A helix-borne tyrosine, with a methionine and a phenylalanine nearby, marked the site examined on the target, an EDD domain protein of the DegV family from Eubacteriaceae. All complexes were modeled, and all binding outcomes were predicted from them rather than measured.

Target sequence: MNMKKIHIITDSACDLPVERLRSYDVEVLPLYVTQGEIIFRDGIDILPETIYRQMAEGVIYKTSQIPYMDYFQCFERHAQAKQPALYLCFSSGLSGTFQTAQLACHDVCECYPDADIRVIDTKAVTGGLGMIVDVVALEAQKGRSMNELITLTQRCTAHIHHIFTVTNLDYVYRGGRLSKTSAVLGNALKIHPFMEVDRDGKLQITDKCRGEKRLLKKFVSYMETHTYDLAHQKIYFVDAVQQPLVDALQAMITKKTGNTNFEQTTLAPVIGTHIGPGSMTVFFFDENPL

Starting 80-residue minibinder: GLSPEERFQEFETFVFRLLVRYRRKYPEIDSEEAAYELKMLLMRLYLRYGPGEEMIRELKERGRRLFRNSPIIQEILEEI

A model of the two together, with the target as the first chain:
């Protein structure tokens, strides 16, 4: 009965409050943000306040994946310690980093045949990944098995919703993470994109709303249709310099349902490089994954 | 097409996977034949990806730190 609890690893695309991650003892691997020749570890060497101010001034940042050797070192350390570990990776629809993690995991497990190191593609990002980590890490602390945690992650992935808007689609187009069906939307003044992460983990523009009021009504209508127990479920918000829109949406939800159970954090620089300052993202489950 | 950053990432991945495989396969072997084989495989990757001198320097620094307990890998990294 001396089996170790499963150690949870995620990456810096997870937007969950730092104190929550610390309380779960979740290990966070940083992605990288670059400015010309300068390389920053996301959430360590560069923080949201700095990057969004600089982007507003016209500075162009890029991102890069977690390197193979960063994954290998992380997974090898746990293999050597005989520590079972589960890496909850942000969406393969948005980055090749999941494939790199799989290669490193494979190689570590060949080197250490008794190791129990697993990687899983959450198809989620930012607060959506954060919600999945929040659920899975808590269950890991209760002593759930690796297979139970993997099954739970798959249920979370099947039921998570990401809905969001951005103020400048140029950031999204520049990063190459948006499908070509959005070209018409980019030419219209005061048209706000309503965007989702689909079940393949890819960004989609699924509606366009003229004016902020119609945009907020779209968010509310979507949440009324797709949120299990909207009156009581904790709703997650992640923004980049967009508190006014968050405030307005939260007020509308509270007015309709009485729900004040909200969690909010700031968009990590690595994701903000791709969707820009002025973004608002909202996350919830359409079914209780437990 | 891969961006320069994506090419470096892919190059780094394959180089280090090769080094890890050799460390695992030959923990007790210091043979010149194994060292020569590894060097030739690394040179094939260099030719395929065409890395600049800065990319090679960065890879060597990371490799030296990660494989400091492997004399055969250390020697090859110094030669390339």
């Amino acid at each position: 009965m001396n089996m170790k609890k499963i150690h949870i690893i995620t990456d810096s695309a997870c937007d969950l409050p730092v104190e929550r991650l610390r309380s779960y003892d979740v290990e966070v691997l940083p992605l990288y943000v670059t400015q010309g020749e300068i390389i920053f570890r996301d959430g360590i060497d560069i923080l949201p306040e700095t990057i969004y101010r600089q982007m507003a001034e016209g500075v162009i940042y890029k991102t890069s994946q977690i390197p193979y050797m960063d994954y290998f070192q992380c997974f090898e350390r746990h293999a050597q310690a005989k520590q079972p570990a589960l890496y909850l990776c942000f969406s393969s629809g948005l980055s090749g980093t999941f494939q790199t993690a799989q290669l490193a995991c494979h190689d570590v497990c060949e080197c250490y045949p008794d190791a129990d190191i697993r990687v899983i593609d959450t198809k989620a990002v930012t607060g959506g990944l954060g919600m999945i980590v929040d659920v899975v890490a808590l269950e890991a602390q209760k002593g759930r098995s690796m297979n139970e945690l993997i099954t739970l992650t798959q249920r979370c992935t099947a039921h998570i919703h990401h809905i969001f808007t951005v103020t400048n689609l140029d950031y999204v187009y520049r990063g190459g993470r948006l499908s070509k069906t959005s070209a018409v939307l980019g030419n219209a003044l005061k048209i706000h994109p309503f965007m989702e992460v689909d079940r393949d983990g890819k960004l989609q523009i699924t509606d366009k709303c003229r004016g902020e009021k119609r945009l907020l009504k779209k968010f509310v209508s979507y949440m009324e249709t797709h949120t299990y127990d909207l009156a009581h479920q904790k709703i997650y918000f992640v923004d980049a310099v967009q508190q006014p829109l968050v405030d307005a949406l939260q007020a509308m939800i509270t007015k309709k349902t009485g729900n004040t159970n909200f969690e909010q954090t700031t968009l990590a620089p690595v994701i903000g490089t791709h969707i820009g300052p002025g973004s608002m993202t909202v996350f919830f489950f359409d079914e209780n994954p437990l | 097409g891969l961006s320069p950053e994506e090419r470096f990432q892919e190059f780094e991945t394959f180089v280090f996977r090769l080094l890890v495989r050799y460390r695992r396969k030959y923990p007790e072997i210091d043979s010149e034949e194994a060292a020569y084989e590894l060097k030739m495989l690394l040179m094939r990757l260099y030719l395929r990806y065409g890395p600049g001198e800065e990319m090679i320097r960065e890879l060597k620094e990371r490799g030296r730190r990660l494989f400091r307990n492997s004399p055969i890998i250390q020697e090859i990294l110094e030669e390339i």

Initially, binder helix 1 made most of the contacts. Its Thr13, Phe16 and Arg17 gathered around that tyrosine, target Tyr68, while helix 3 reached target Met69, Asp70 and Gln73. All substitutions below were in the binder.

## Variant 1

When p.Glu5Trp was introduced, the predicted complex was tighter. This helix 1 position exchanged a salt bridge to target Lys62 for packing against target Ser64 and Gln65. The binder also shifted: its Lys39 paired with target Asp70, its Met43 met target Tyr32 and Ile39, and its Arg24 left target Glu110 and Cys111. The gain may have reflected this repositioning more than the ring itself. The variant became the current lead.

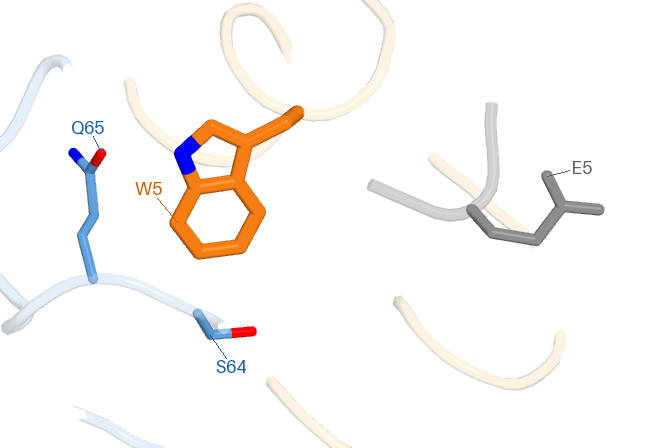
The p.Glu5Trp site beside target Ser64 and Gln65 (blue), with the old side chain gray, the new one orange and the old binder overlaid on the new pose. These views use one predicted model apiece and draw its polar contacts as dashes; the text follows the consensus of the predictions, so the two can differ.

## Variant 2

With p.Phe16Ile, p.Lys39Ile and p.Arg48Lys in place, predicted binding fell sharply. No reliable pose emerged. Previously, binder Phe16 had rested on target Tyr68 and Met69, binder Lys39 had bonded to target Tyr32 and Asp70, and binder Arg48 had paired with target Glu37. The loss could not be assigned to one substitution.

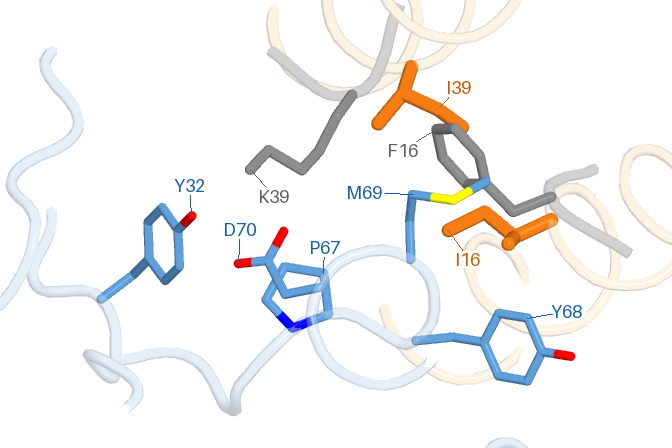
The p.Phe16Ile and p.Lys39Ile sites with target Tyr32, Pro67, Tyr68, Met69 and Asp70.

## Variant 3

For p.Glu10Ala, the prediction was essentially no difference. Neither side chain at this helix 1 position engaged the target steadily, suggesting that the carboxylate was dispensable. The current lead was retained.

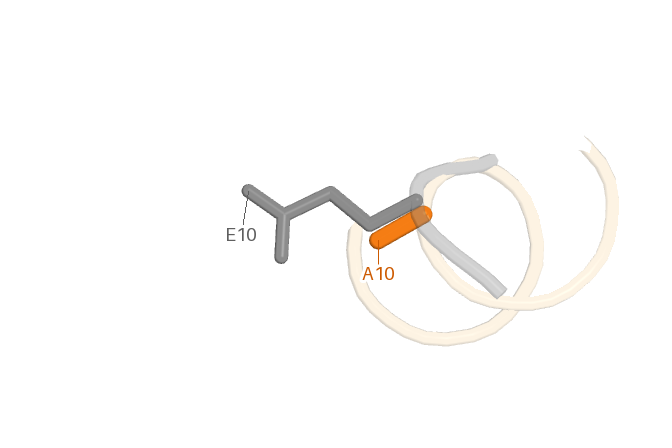
The p.Glu10Ala site, with no target residue close enough to draw.

## Variant 4

When p.Leu47Ile was introduced, the modeled complex was much weaker. The helix 2 leucine had nestled against target Thr34, Glu37 and Ile39, whereas isoleucine held no lasting contact. The pose moved, separating binder Lys39 from target Asp70. Branching nearer the backbone probably fitted this surface poorly, despite similar hydrophobicity.

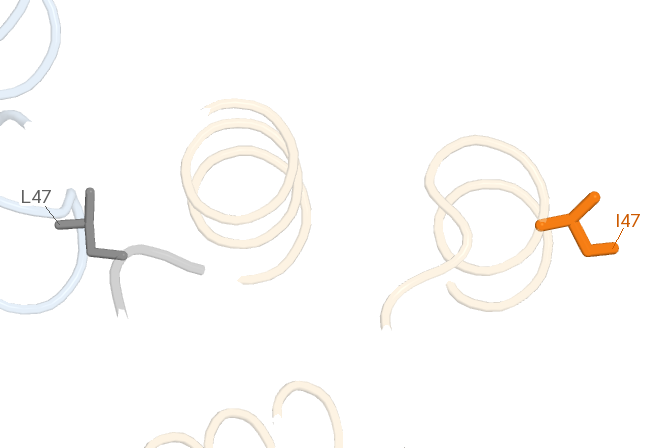
The p.Leu47Ile site, with the old binder overlaid on the new pose and no target residue in range.

## Variant 5

With p.Ser3Thr in place, computed binding dropped steeply. Neither residue in this loop touched the target consistently, yet the binder shifted, and its Lys39 lost target Asp70 while its Met43 lost target Tyr32 and Ile39. Local contacts did not explain why an added methyl group had this effect.

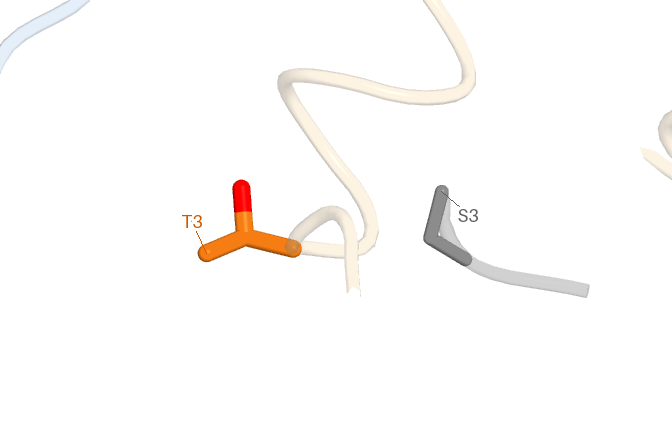
The p.Ser3Thr site, with the old binder superposed on the new pose and no target residue nearby.

## Variant 6

For p.Arg48Tyr, the prediction was far worse. The helix 2 arginine had packed against target Glu37 and formed a salt bridge with it; tyrosine did neither. The shifted binder also lost contacts through its Lys39 and Met43, suggesting that the charge pair had helped seat the whole helix.

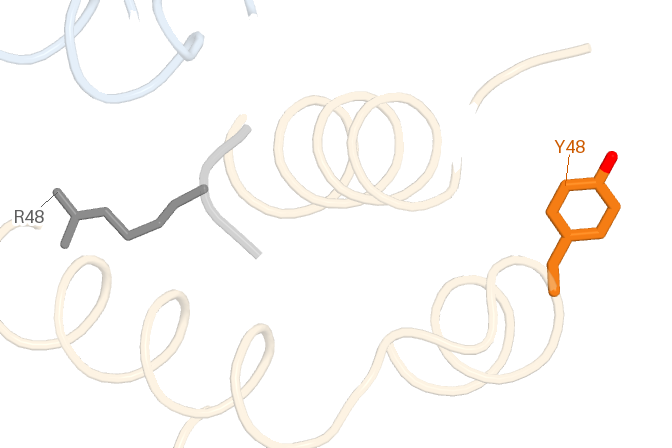
The p.Arg48Tyr site, with the old binder overlaid on the new pose and no target residue in range.

## Variant 7

When p.Arg17Tyr was introduced, the predicted complex was far weaker. The helix 1 arginine had lain along target Tyr68 and Leu103 and paired with target Asp107. With tyrosine, the binder could not be placed reliably. A rigid ring may have been unable to follow the flexible chain's path.

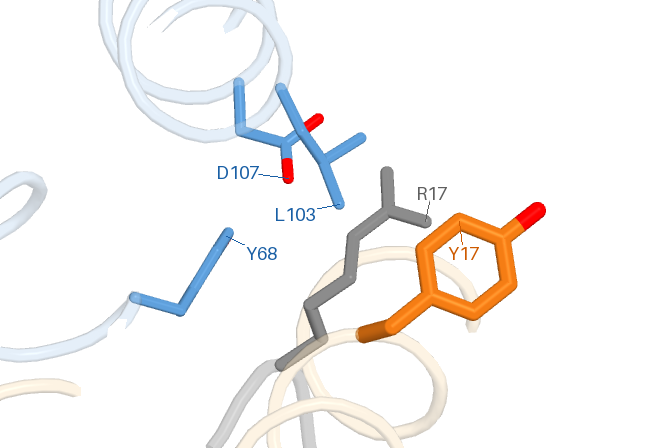
The p.Arg17Tyr site with target Tyr68, Leu103 and Asp107.

## Variant 8

With p.Arg44Met in place, predicted binding fell. The helix 2 arginine had only grazed target Ile39, and methionine made no persistent contact. Neighboring binder Met43 lost its packing against target Tyr32, so the cost was possibly indirect.

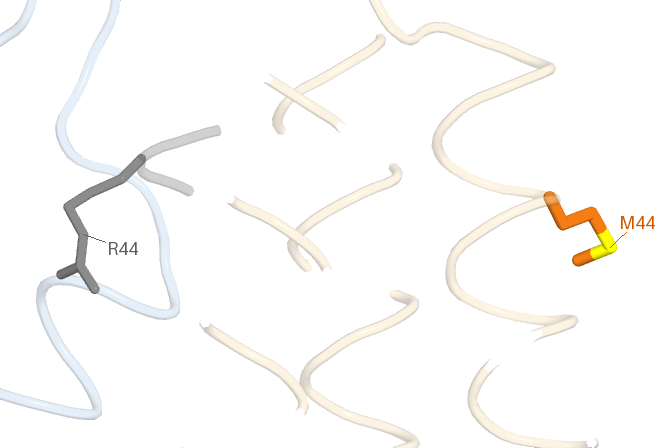
The p.Arg44Met site, with the old binder superposed on the new pose and no target residue nearby.

## Variant 9

For p.Arg17Gln, the computed outcome was about the same. Glutamine stayed against target Tyr68 and replaced the salt bridge to target Asp107 with a hydrogen bond, although it no longer packed against target Leu103. A flexible polar chain thus appeared sufficient without a positive charge. The substitution was not kept.

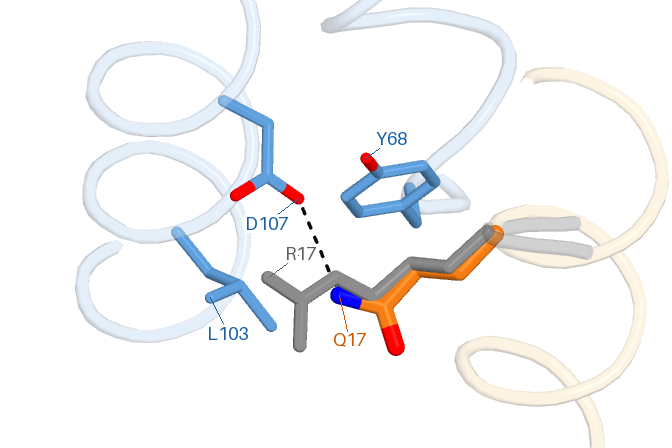
The p.Arg17Gln site with target Tyr68, Leu103 and Asp107.

## Variant 10

When p.Glu10Ala and p.Ser31Pro were introduced, the modeled complex was tighter. Neither position contacted the target steadily, before or after. Because p.Glu10Ala alone had been neutral, the gain pointed to the proline or to the combination. Proline may have stiffened the loop preceding helix 2. Both substitutions entered the current lead.

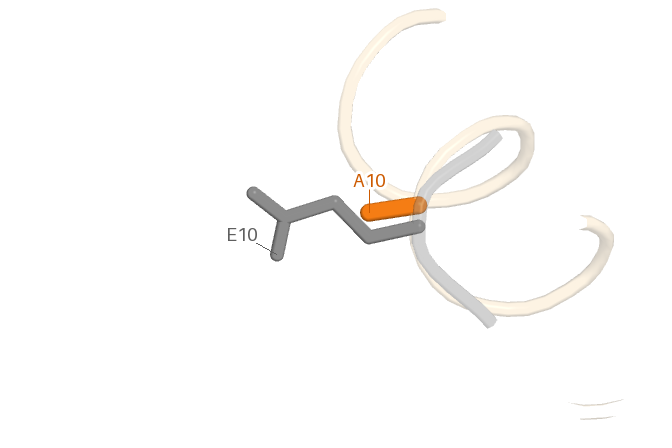
The p.Glu10Ala site, with no target residue within drawing distance.

## Variant 11

With p.Lys39Met in place, expected binding fell sharply. The helix 2 lysine had packed against target Pro67, donated a hydrogen bond to target Tyr32 and formed a salt bridge with target Asp70. Methionine, similar in shape but uncharged, yielded no dependable pose, implicating the lost ammonium group. The same loss may have contributed in variant 2.

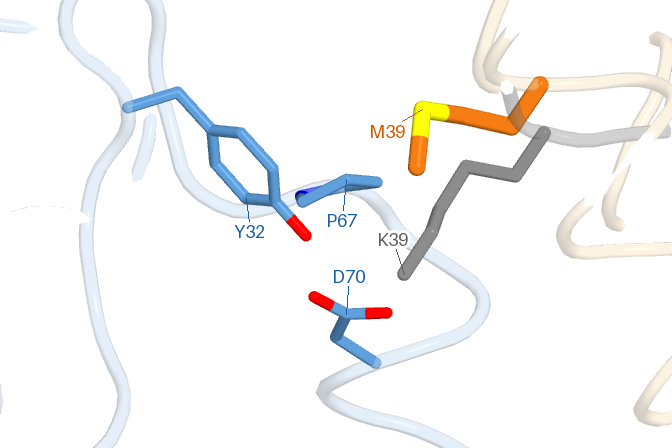
The p.Lys39Met site with target Tyr32, Pro67 and Asp70.

## Variant 12

For p.Ser3Thr, now made in the updated lead, the prediction was little difference. The loop residue again lacked stable target contacts, and the substitution was not adopted. Its earlier penalty apparently depended on the surrounding sequence.

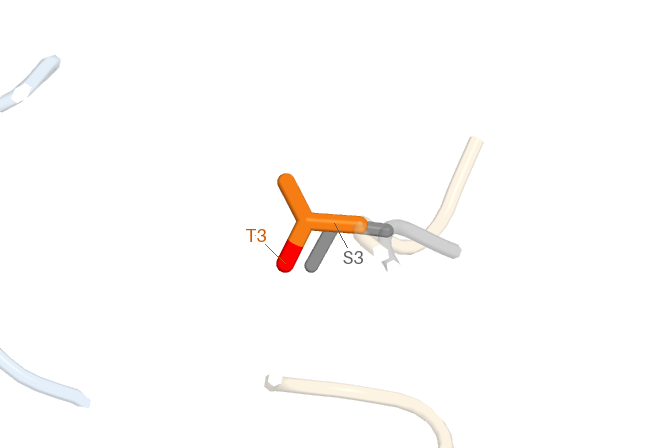
The p.Ser3Thr site, with no target residue close enough to draw.

## Variant 13

When p.Thr13Asn, p.Glu32Arg and p.Ala35Arg were introduced, the predicted complex was much weaker. No trustworthy pose was found. Binder Thr13 had leaned on target Tyr68, while both helix 2 positions had merely brushed target Gln73. Disturbed tyrosine packing or crowding by two arginines could have been responsible, but the effects were not separated.

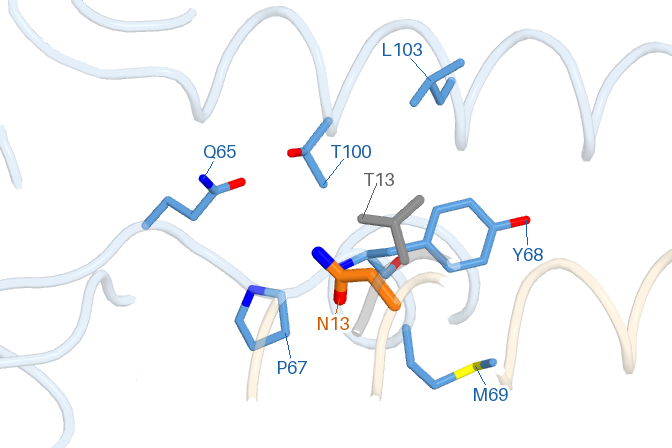
The p.Thr13Asn site with target residues including Pro67, Tyr68, Met69 and Leu103.

## Variant 14

With p.Trp5Glu, p.Ala34Glu and p.Pro51Met in place, predicted binding rose markedly. The restored binder Glu5 gave up tryptophan's packing against target Ser64 and Gln65 and formed a salt bridge with target Arg177, rather than its original partner, Lys62. Binder positions 34, in helix 2, and 51, in a loop, remained without steady target contacts. The new charge pair was a plausible contributor, although no substitution was isolated. All three were carried into the current lead.

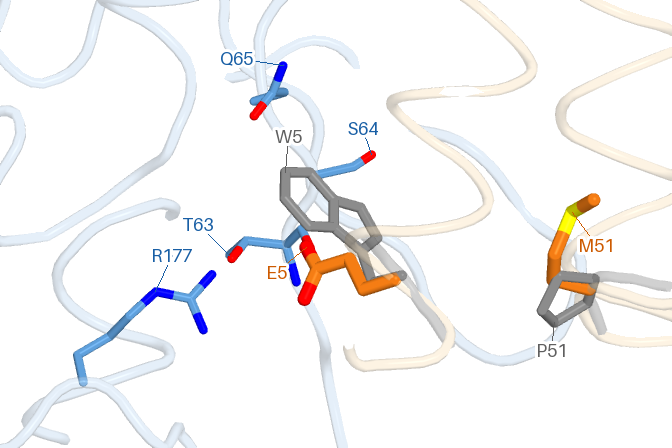
The p.Trp5Glu and p.Pro51Met sites with target Thr63, Ser64, Gln65 and Arg177.

## Variant 15

For p.Glu5Asp, the prediction was roughly unchanged. The shorter aspartate lost the salt bridge to target Arg177 without evident cost, which argued against that bridge alone explaining the preceding gain. The current lead kept glutamate.

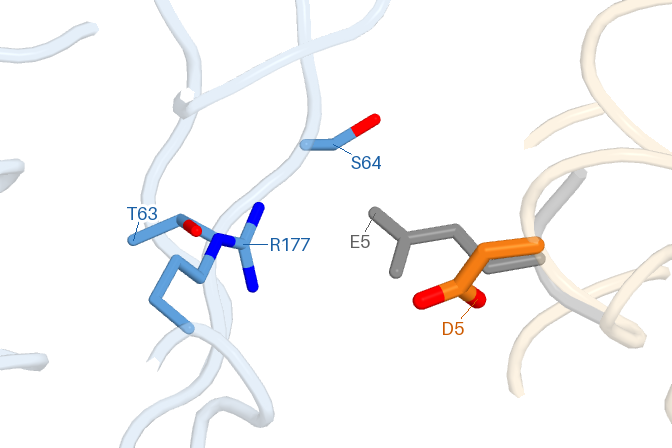
The p.Glu5Asp site with target Thr63, Ser64 and Arg177.

## Variant 16

When p.Leu47Phe was introduced, the computed complex was weaker. The ring retained contact with target Thr34 and reached target Ser64, but lost target Glu37 and Ile39. Together with the isoleucine result, this suggested that leucine's shape mattered more than hydrophobic bulk.

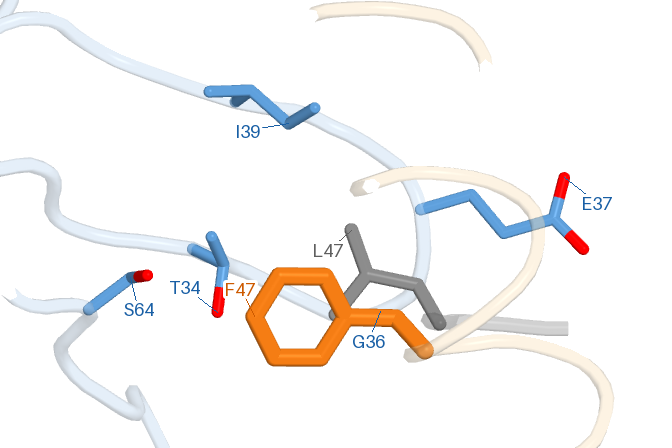
The p.Leu47Phe site with target Thr34, Gly36, Glu37, Ile39 and Ser64.

## Variant 17

With p.Met43Ser in place, modeled binding fell. The helix 2 methionine had spanned target Tyr32 and Ile39, whereas serine only skimmed the latter. The small polar side chain was probably too short to cover this hydrophobic patch.

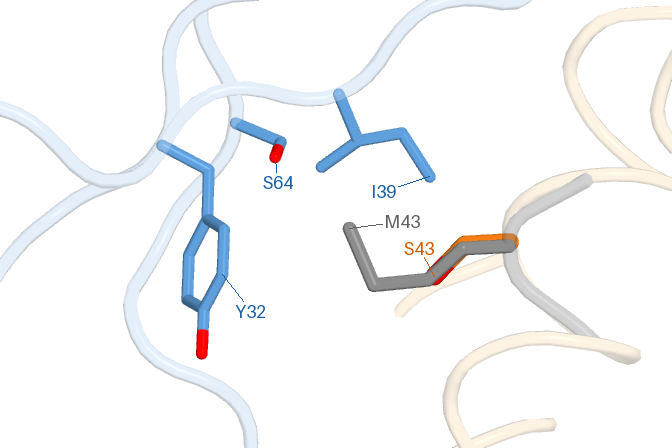
The p.Met43Ser site with target Tyr32, Ile39 and Ser64.

## Final design and target preferences

Variant 14 was the best design overall and was predicted to bind far better than the start, with a confidently modeled interface. It carried p.Glu10Ala, p.Ser31Pro, p.Ala34Glu and p.Pro51Met, with position 5 back at glutamate.

Final sequence: GLSPEERFQAFETFVFRLLVRYRRKYPEIDPEEEAYELKMLLMRLYLRYGMGEEMIRELKERGRRLFRNSPIIQEILEEI

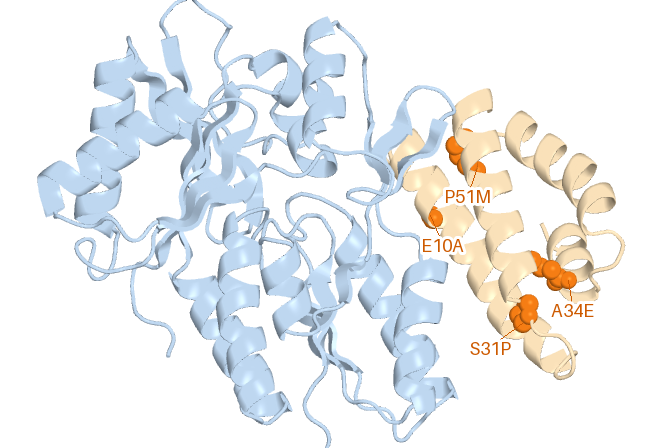
The whole final complex, with the target pale blue, the binder pale orange and side chains that differ from the start as orange spheres.

The predictions favored a binder engaging through two helices. On helix 1, Thr13, Phe16 and Arg17 surrounded target Tyr68, while binder Val20 and Arg23 covered target Phe72, the arginine also pairing with target Glu76. Of these binder positions, only 17 was varied alone, and it favored a flexible hydrogen-bond donor, arginine or glutamine, facing target Asp107. Binder position 5 accepted either acidic residue.

On helix 2, the predictions favored positive charges flanking hydrophobic packing: binder Lys39 for target Tyr32 and Asp70, binder Met43 for target Tyr32 and Ile39, binder Leu47 for target Thr34, Glu37 and Ile39, and binder Arg48 for target Glu37. All retained substitutions lacked steady target contacts, so their combined predicted benefit was presumably indirect. Within the binder, the models disfavored tyrosine at 17 or 48, uncharged methionine at 39 or 44, a short polar residue at 43, and a differently branched or bulkier side chain at 47.